Q: The target is a BED-type domain-containing protein, with this sequence: MLQINTSKVSRWDQHGREHVVQVQRKGAQRTIRCDTCGWRKNAQFLPWLKAEEHLAEEHQATVDPSAG

The starting binder is a nanobody: QVQLQESGGGLVQAGGSLRLSCAASGRDFILLDVGWFRKAPGKEREFVAAIGLDDGGTYYADSVKGRFAFSRDNAKNTVYLQMNSLKPEDTAVYYCVAVFVPATGTPLGDVNFYWGQGTQVTVSS

Backbone model:
Amino acid sequence: MLQINTSKVSRWDQHGREHVVQVQRKGAQRTIRCDTCGWRKNAQFLPWLKAEEHLAEEHQATVDPSAG
Amino acid sequence: QVQLQESGGGLVQAGGSLRLSCAASGRDFILLDVGWFRKAPGKEREFVAAIGLDDGGTYYADSVKGRFAFSRDNAKNTVYLQMNSLKPEDTAVYYCVAVFVPATGTPLGDVNFYWGQGTQVTVSS
């Protein structure tokens, strides 16, 4: 029953810069917005994978939580 | 922390059926979406199907619509993909991916996802 209305995917590029894609639930839609370049997309399923793909392709940001 | 186990793959004749399962295990997580992708030799990994666990919405690639169907057992954090009317072009390693948040996450909680190890499906003509 818990619903997640906001969430994010973060990845770091090879220069140590963080890039964040926000995912927000609006009714039956999930909206995706990249904080780095303003890219937006609506998705009904697996928006977080689309976010990861964008980060890798557009910002070469592929480093995930093990960045610590 | 979260692990996925796929099972149910195997060898089947064209027109046959298989049921794949994807079981998530671990502690203190809330499962959001589960998806299936497949990778065949010489091809890019492609989307097969997805289910949203909080709203029950299901989504299928055009190539599998009407042949594949989700079901789920929320008590076990397990989803099933029933694959009917299988064709040789369905031959691939099938991977599930689970999207989750830690149970102690915030409204802006960090989403994580893991890929399963993959299960081979081979459809002979």

How does it sit on the target?

A: Every structure and binding outcome here is a prediction from a modelled interface, with nothing measured. Numbering runs sequentially along each chain and follows no antibody scheme.

The binder covers a hydrophobic patch formed by target Phe45, Leu46, Trp48 and Leu49, using all three CDR loops and its framework residues Phe37, Phe47 and Trp115. Binder Asp33, Asp54 and Asp55 form salt bridges to a pair of target arginines, Arg25 and Arg30. CDR3 also holds a target strand at Lys8.

Q: How would Tyr59Leu with Pro107Ile change the binder's engagement with the target?

A: They weaken predicted engagement. Binder Tyr59, in CDR2, lies against target Gln44 and Phe45 and hydrogen-bonds to the Gln44 backbone, while Pro107, in CDR3, has no lasting contact. The design finds no reliable pose. Losing tyrosine's ring and hydroxyl may matter, but the two mutations cannot be separated.

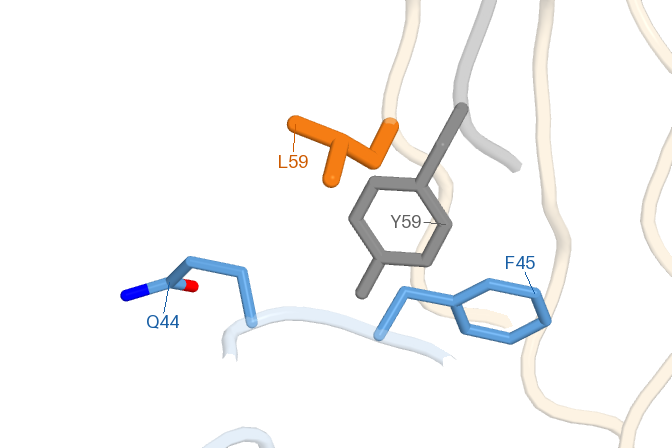
Tyr59Leu beside target Gln44 and Phe45, with the old side chain gray, the new one orange and target residues blue. These views use one predicted model apiece and draw its polar contacts as dashes; the text counts only contacts that most of the models share.

Q: If Tyr59Trp and Gly109Leu were made, would binding suffer?

A: No, predicted binding holds about steady, and the start remains the running best. Binder Trp59 still meets target Gln44 and Phe45 but loses the hydrogen bond. In CDR3, Gly109 only grazes the target strand, whereas Leu109 reaches target Ile4 and makes a backbone hydrogen bond with Lys8. Gain and loss may cancel.

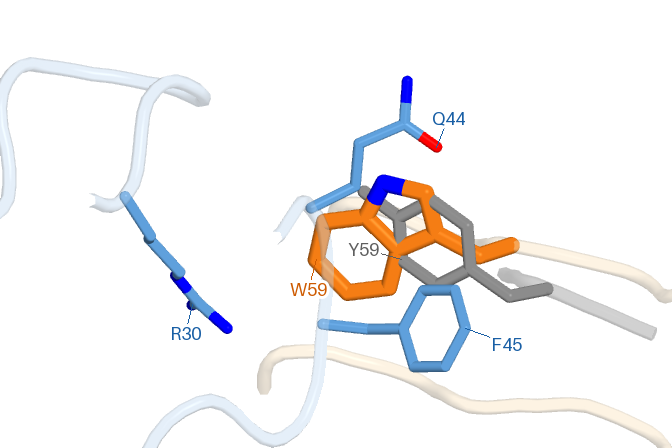
Tyr59Trp with target Arg30, Gln44 and Phe45.

Q: Is the design with Asp55Arg and Leu108Met a better binder than the running best?

A: No, it is predicted to be poorer, and its placement is uncertain. Binder Leu108, in CDR3, has no stable contact to lose, but Asp55, in CDR2, pairs with target Arg25. Reversing that charge plausibly turns attraction into repulsion, though either mutation could contribute.

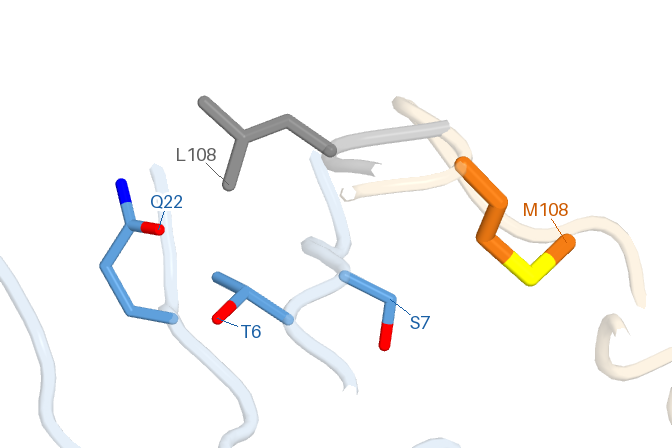
Leu108Met with target Thr6, Ser7 and Gln22.

Q: Do Tyr59Phe and Val99Trp cost us anything in binding?

A: Yes, predicted binding falls. Phenylalanine removes the hydroxyl from binder position 59, and tryptophan adds considerable bulk where CDR3's Val99 rests against target Trp48. With no dependable pose, the cause stays open.

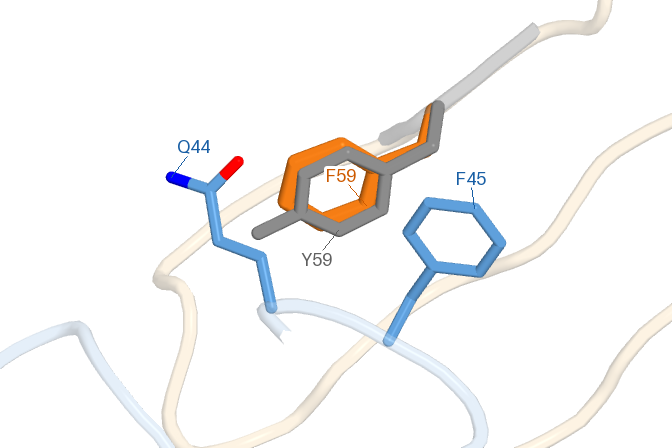
Tyr59Phe laid onto the earlier design's pose, near target Gln44 and Phe45.

Q: Should I expect Gly109Ser with Phe113Tyr to boost binding?

A: No, expect a decline. Binder Gly109 brushes target Thr6, Ser7 and Lys8, and Phe113, also in CDR3, sits against Leu49 and Glu52 on the target helix. Each mutation adds a hydroxyl that might be costly to bury, but the model is too unsure of the pose to show this.

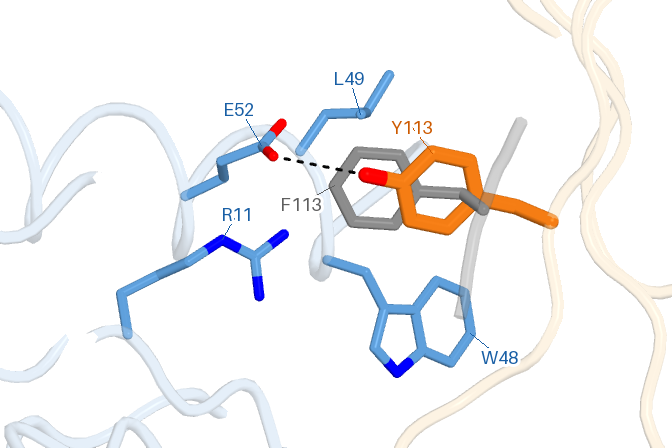
Phe113Tyr with target Arg11, Trp48, Leu49 and Glu52.

Q: Would ordering Pro107Arg with Phe113Leu give me a better binder than I have now?

A: No, a roughly equivalent one is predicted, leaving the running best unchanged. Binder position 107 has no regular partner either way. Binder Leu113 keeps target Leu49 while trading Glu52 for Trp48, suggesting that a hydrophobic side chain can serve there without an aromatic ring.

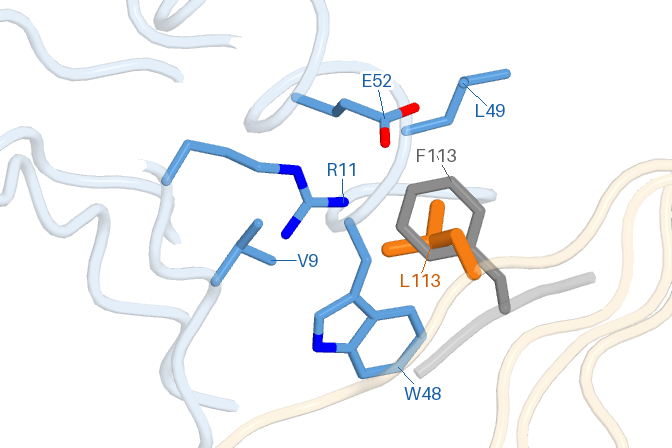
Phe113Leu with target Trp48, Leu49 and Glu52.

Q: How would Asn112Thr change engagement?

A: It weakens predicted engagement. Binder Asn112, in CDR3, has no consistent target partner, and the threonine design cannot be placed reliably. The contacts do not explain this result.

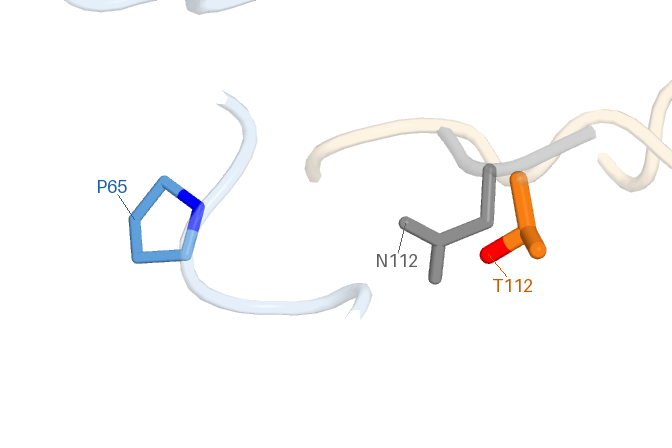
Asn112Thr with target Pro65.

Q: If Gly52Arg were made, would binding suffer?

A: No, predicted binding improves, and this design becomes the running best. Binder Gly52, in CDR2, has no regular contact, while Arg52 lies along target Arg30 and Phe45 and hydrogen-bonds to the Gln44 backbone. These gains apparently outweigh the nearby like charges of target Arg25 and Arg30. They also come despite binder Asp54 losing its bridge to target Arg30, and binder Phe47 and Tyr59 losing some packing.

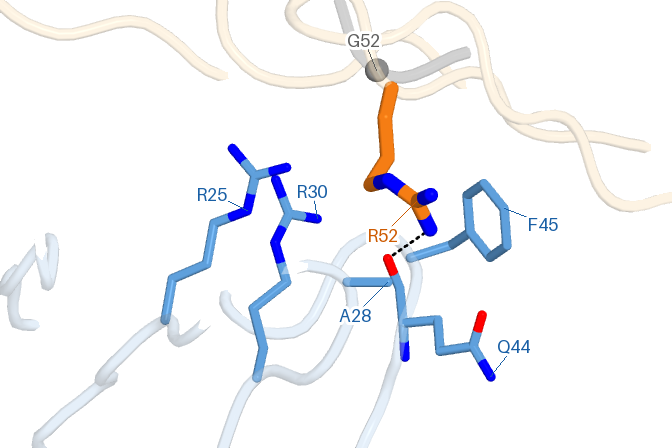
Gly52Arg with target Arg25, Arg30, Gln44 and Phe45.

Q: Does adding Val111Leu and Phe113Glu make a better binder than the running best?

A: No, it is predicted to be far poorer, and no trustworthy pose emerges. Binder Val111, in CDR3, bonds backbone to backbone with target Lys8 and touches Trp48, while binder Phe113 covers target Trp48, Leu49 and Glu52. Glutamate would put a negative charge beside hydrophobic residues and another acid, a likely penalty, though binder Leu111 may share the blame.

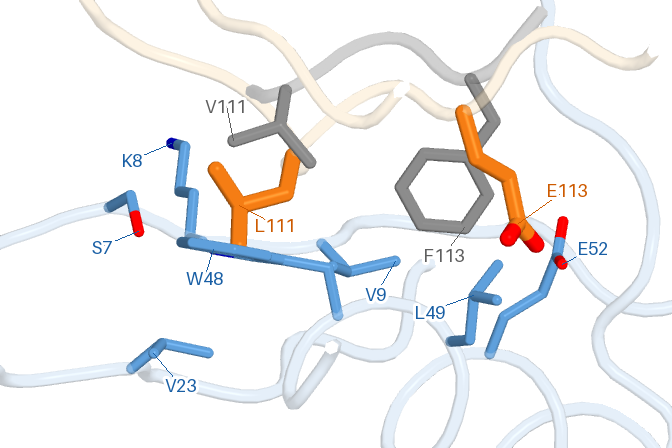
Val111Leu and Phe113Glu laid onto the earlier design's pose, near target Lys8, Trp48, Leu49 and Glu52.

Q: Do Asn112Tyr and Phe113Ile cost us anything?

A: No, they bring a large gain in predicted binding, and both mutations carry forward. Binder Tyr112 only skims target Ser66, as asparagine does, and binder Ile113 keeps target Trp48, Leu49 and Glu52. Isoleucine may fit the helix more snugly, but the unchanged partners do not explain so large a gain or say which mutation supplies it.

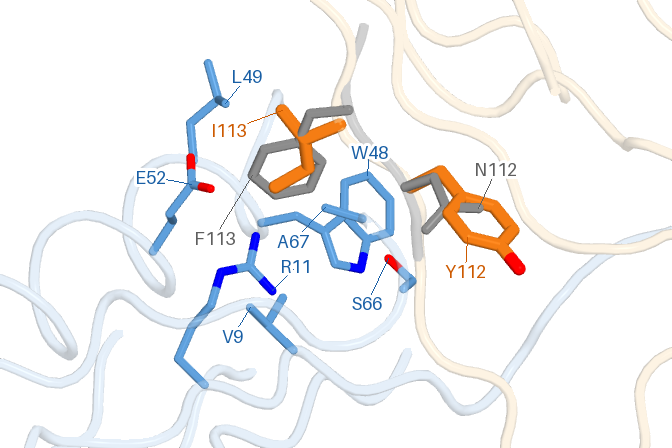
Asn112Tyr and Phe113Ile with target Trp48, Leu49, Glu52 and Ser66.

Q: Should I expect Asp33Glu to boost binding?

A: No, expect little change, so the running best stays as it is. In CDR1, Glu33 keeps the hydrogen bond to the target Leu46 backbone and the packing against Leu46 and Trp48, and adds Phe45. It gives up the salt bridge to target Arg30, but binder Asp54 takes that over, which may even things out.

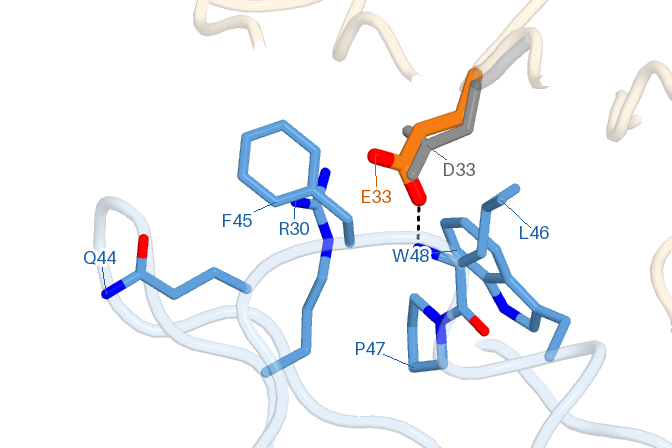
Asp33Glu with target Arg30, Phe45, Leu46 and Trp48.

Q: Would ordering Asp33Leu with Ala50Pro give me a better binder?

A: No, a far worse one is predicted, with no settled pose. Leucine cannot reproduce binder Asp33's side-chain bonds to target Arg30 and the Leu46 backbone. Proline could distort CDR2 where the small Ala50 nestles against target Phe45 and Leu46. Either could be responsible.

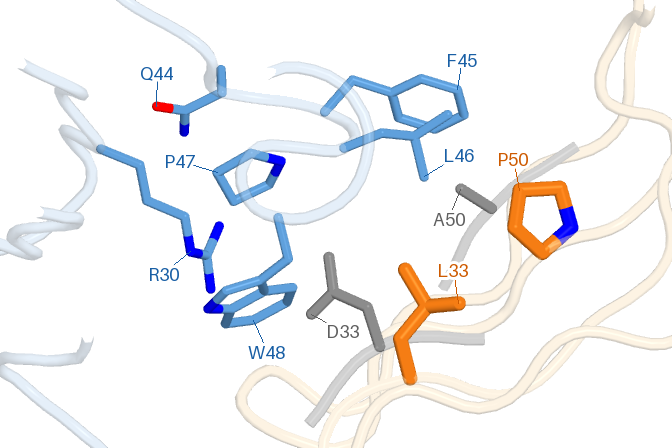
Asp33Leu and Ala50Pro with target Arg30, Phe45, Leu46 and Trp48.

Q: How would Val99Trp alone change engagement?

A: It greatly weakens predicted engagement. Binder Trp99 keeps target Trp48 and adds Leu46, and binder Ile30 and Phe47 gain contacts too. However, binder Ile113 loses target Trp48 and Leu49, and binder Val97 also loses Leu49. The large ring seems to crowd its neighbours off the helix.

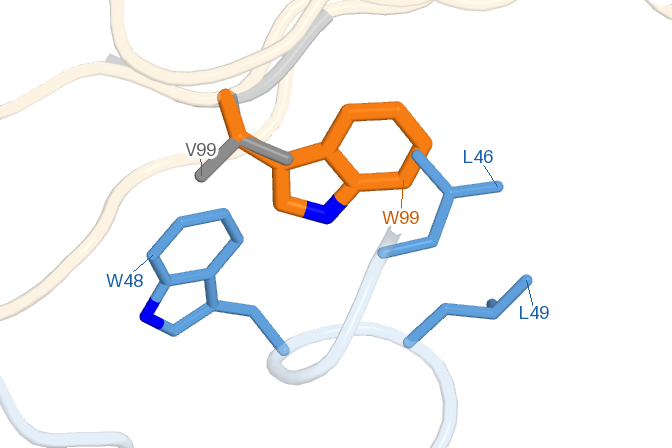
Val99Trp with target Leu46, Trp48 and Leu49.

Q: If Arg52Asp and Gly109Arg were made, would binding suffer?

A: Yes, predicted binding suffers badly. Binder Asp52 forms salt bridges with target Arg25 and Arg30, but the packing and hydrogen bond of binder Arg52 disappear. Binder Arg109 lacks the backbone bond that Gly109 makes with target Lys8 in the running best. The pose shifts, and despite some new contacts, CDR1's Leu32 leaves target Ile4 and Trp48. Pairing opposite charges apparently cannot offset the combined disruption.

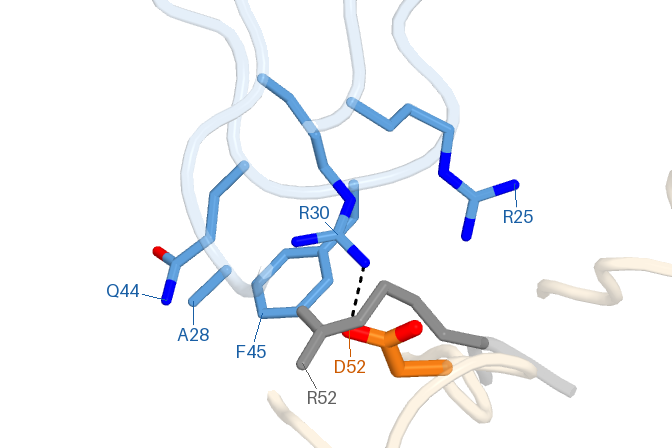
Arg52Asp with target Arg25, Arg30, Gln44 and Phe45.

Q: Is the design with Asp33Glu and Val99Phe a better binder?

A: Yes, it is predicted to be better, and it becomes the running best. Binder Phe99 spans target Leu46, Trp48 and Leu49, where valine reaches only Trp48. Binder Glu33 again adds target Phe45 and leaves the Arg30 bridge to binder Asp54. Since Asp33Glu alone is about neutral, phenylalanine probably drives the gain, perhaps by filling space with less crowding than tryptophan.

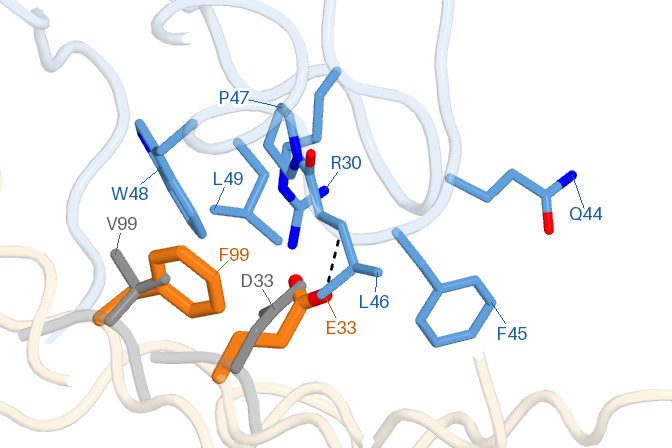
Asp33Glu and Val99Phe with target Arg30, Phe45, Leu46, Trp48 and Leu49.

Q: Do Leu108Ile and Gly109Gln cost us anything?

A: No, predicted binding holds about level, and neither mutation is kept. Binder Ile108 exchanges a backbone hydrogen bond with target Ser7 for packing along Thr6, Ser7 and Lys8. Binder Gln109 retains the backbone bond to target Lys8 and adds no new partner.

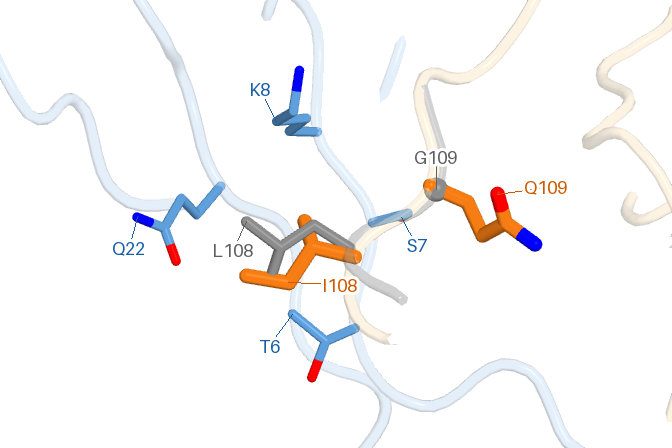
Leu108Ile and Gly109Gln with target Thr6, Ser7 and Lys8.

Q: Should I expect Pro102Leu with Leu108Pro to boost binding?

A: Yes, a boost is predicted, and both are kept. Binder position 102, in CDR3, has no persistent contact either way. Binder Pro108 replaces the backbone bond to target Ser7 with packing along Thr6, Ser7 and Lys8, while binder Asp110 loses its packing against that lysine. Binder Ile108 has the same partners in a design that only ties, so loop shape or stiffness may be the cause, through either mutation.

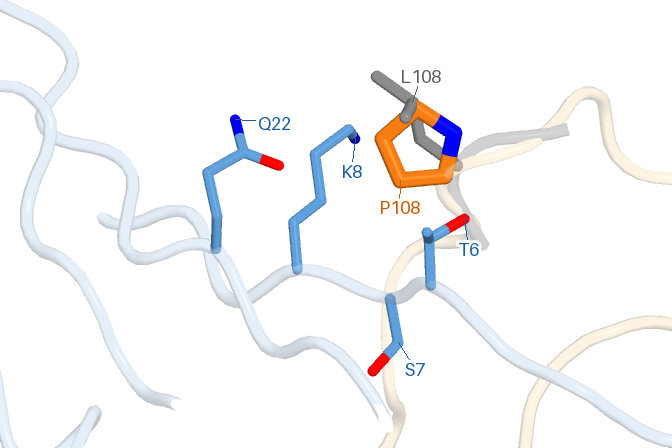
Leu108Pro with target Thr6, Ser7 and Lys8.

Q: Which design is best overall?

A: The one carrying Asp33Glu, Gly52Arg, Val99Phe, Pro102Leu, Leu108Pro, Asn112Tyr and Phe113Ile. It has a confidently modelled interface and is predicted to bind far better than the start.

Its sequence is: QVQLQESGGGLVQAGGSLRLSCAASGRDFILLEVGWFRKAPGKEREFVAAIRLDDGGTYYADSVKGRFAFSRDNAKNTVYLQMNSLKPEDTAVYYCVAFFVLATGTPPGDVYIYWGQGTQVTVSS

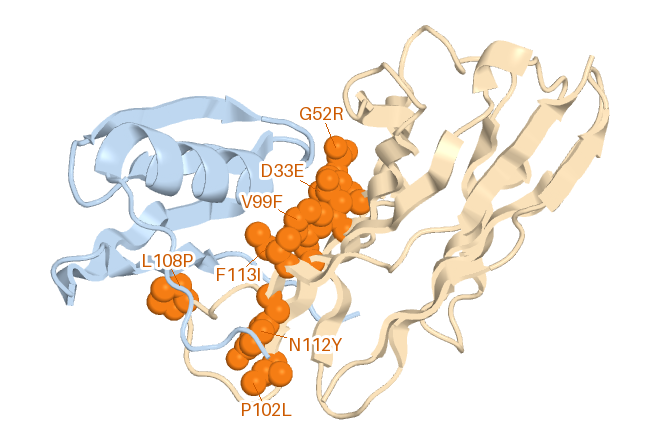
The whole final complex, with the target pale blue, the binder pale orange and side chains that differ from the start as orange spheres.

Q: What does this target want from a binder?

A: The predictions favor well-sized hydrophobic side chains over target Leu46, Trp48 and Leu49: binder Phe99 and Ile113, supported by Leu32, Val111 and the framework aromatics. Binder Tyr112 accompanies Ile113 in the largest gain and ends up against target Ser66.

Around the target loop from Gln44 to Leu46, they favor packing combined with hydrogen bonds to the backbone, supplied by an acid at binder position 33 and arginine at 52. Binder Asp54 pairs with target Arg25 and Arg30. Along the target strand, they favor a CDR3 with Pro108 lying against it, the backbones of 109 and 111 bonded to target Lys8, and binder Asp110 balancing that lysine's charge.

They disfavor tryptophan at binder position 99 and threonine at 112. Less certainly, because these come in paired mutations, they also disfavor leucine at 33 or 59, proline at 50, aspartate at 52, arginine at 55, and glutamate or tyrosine at 113.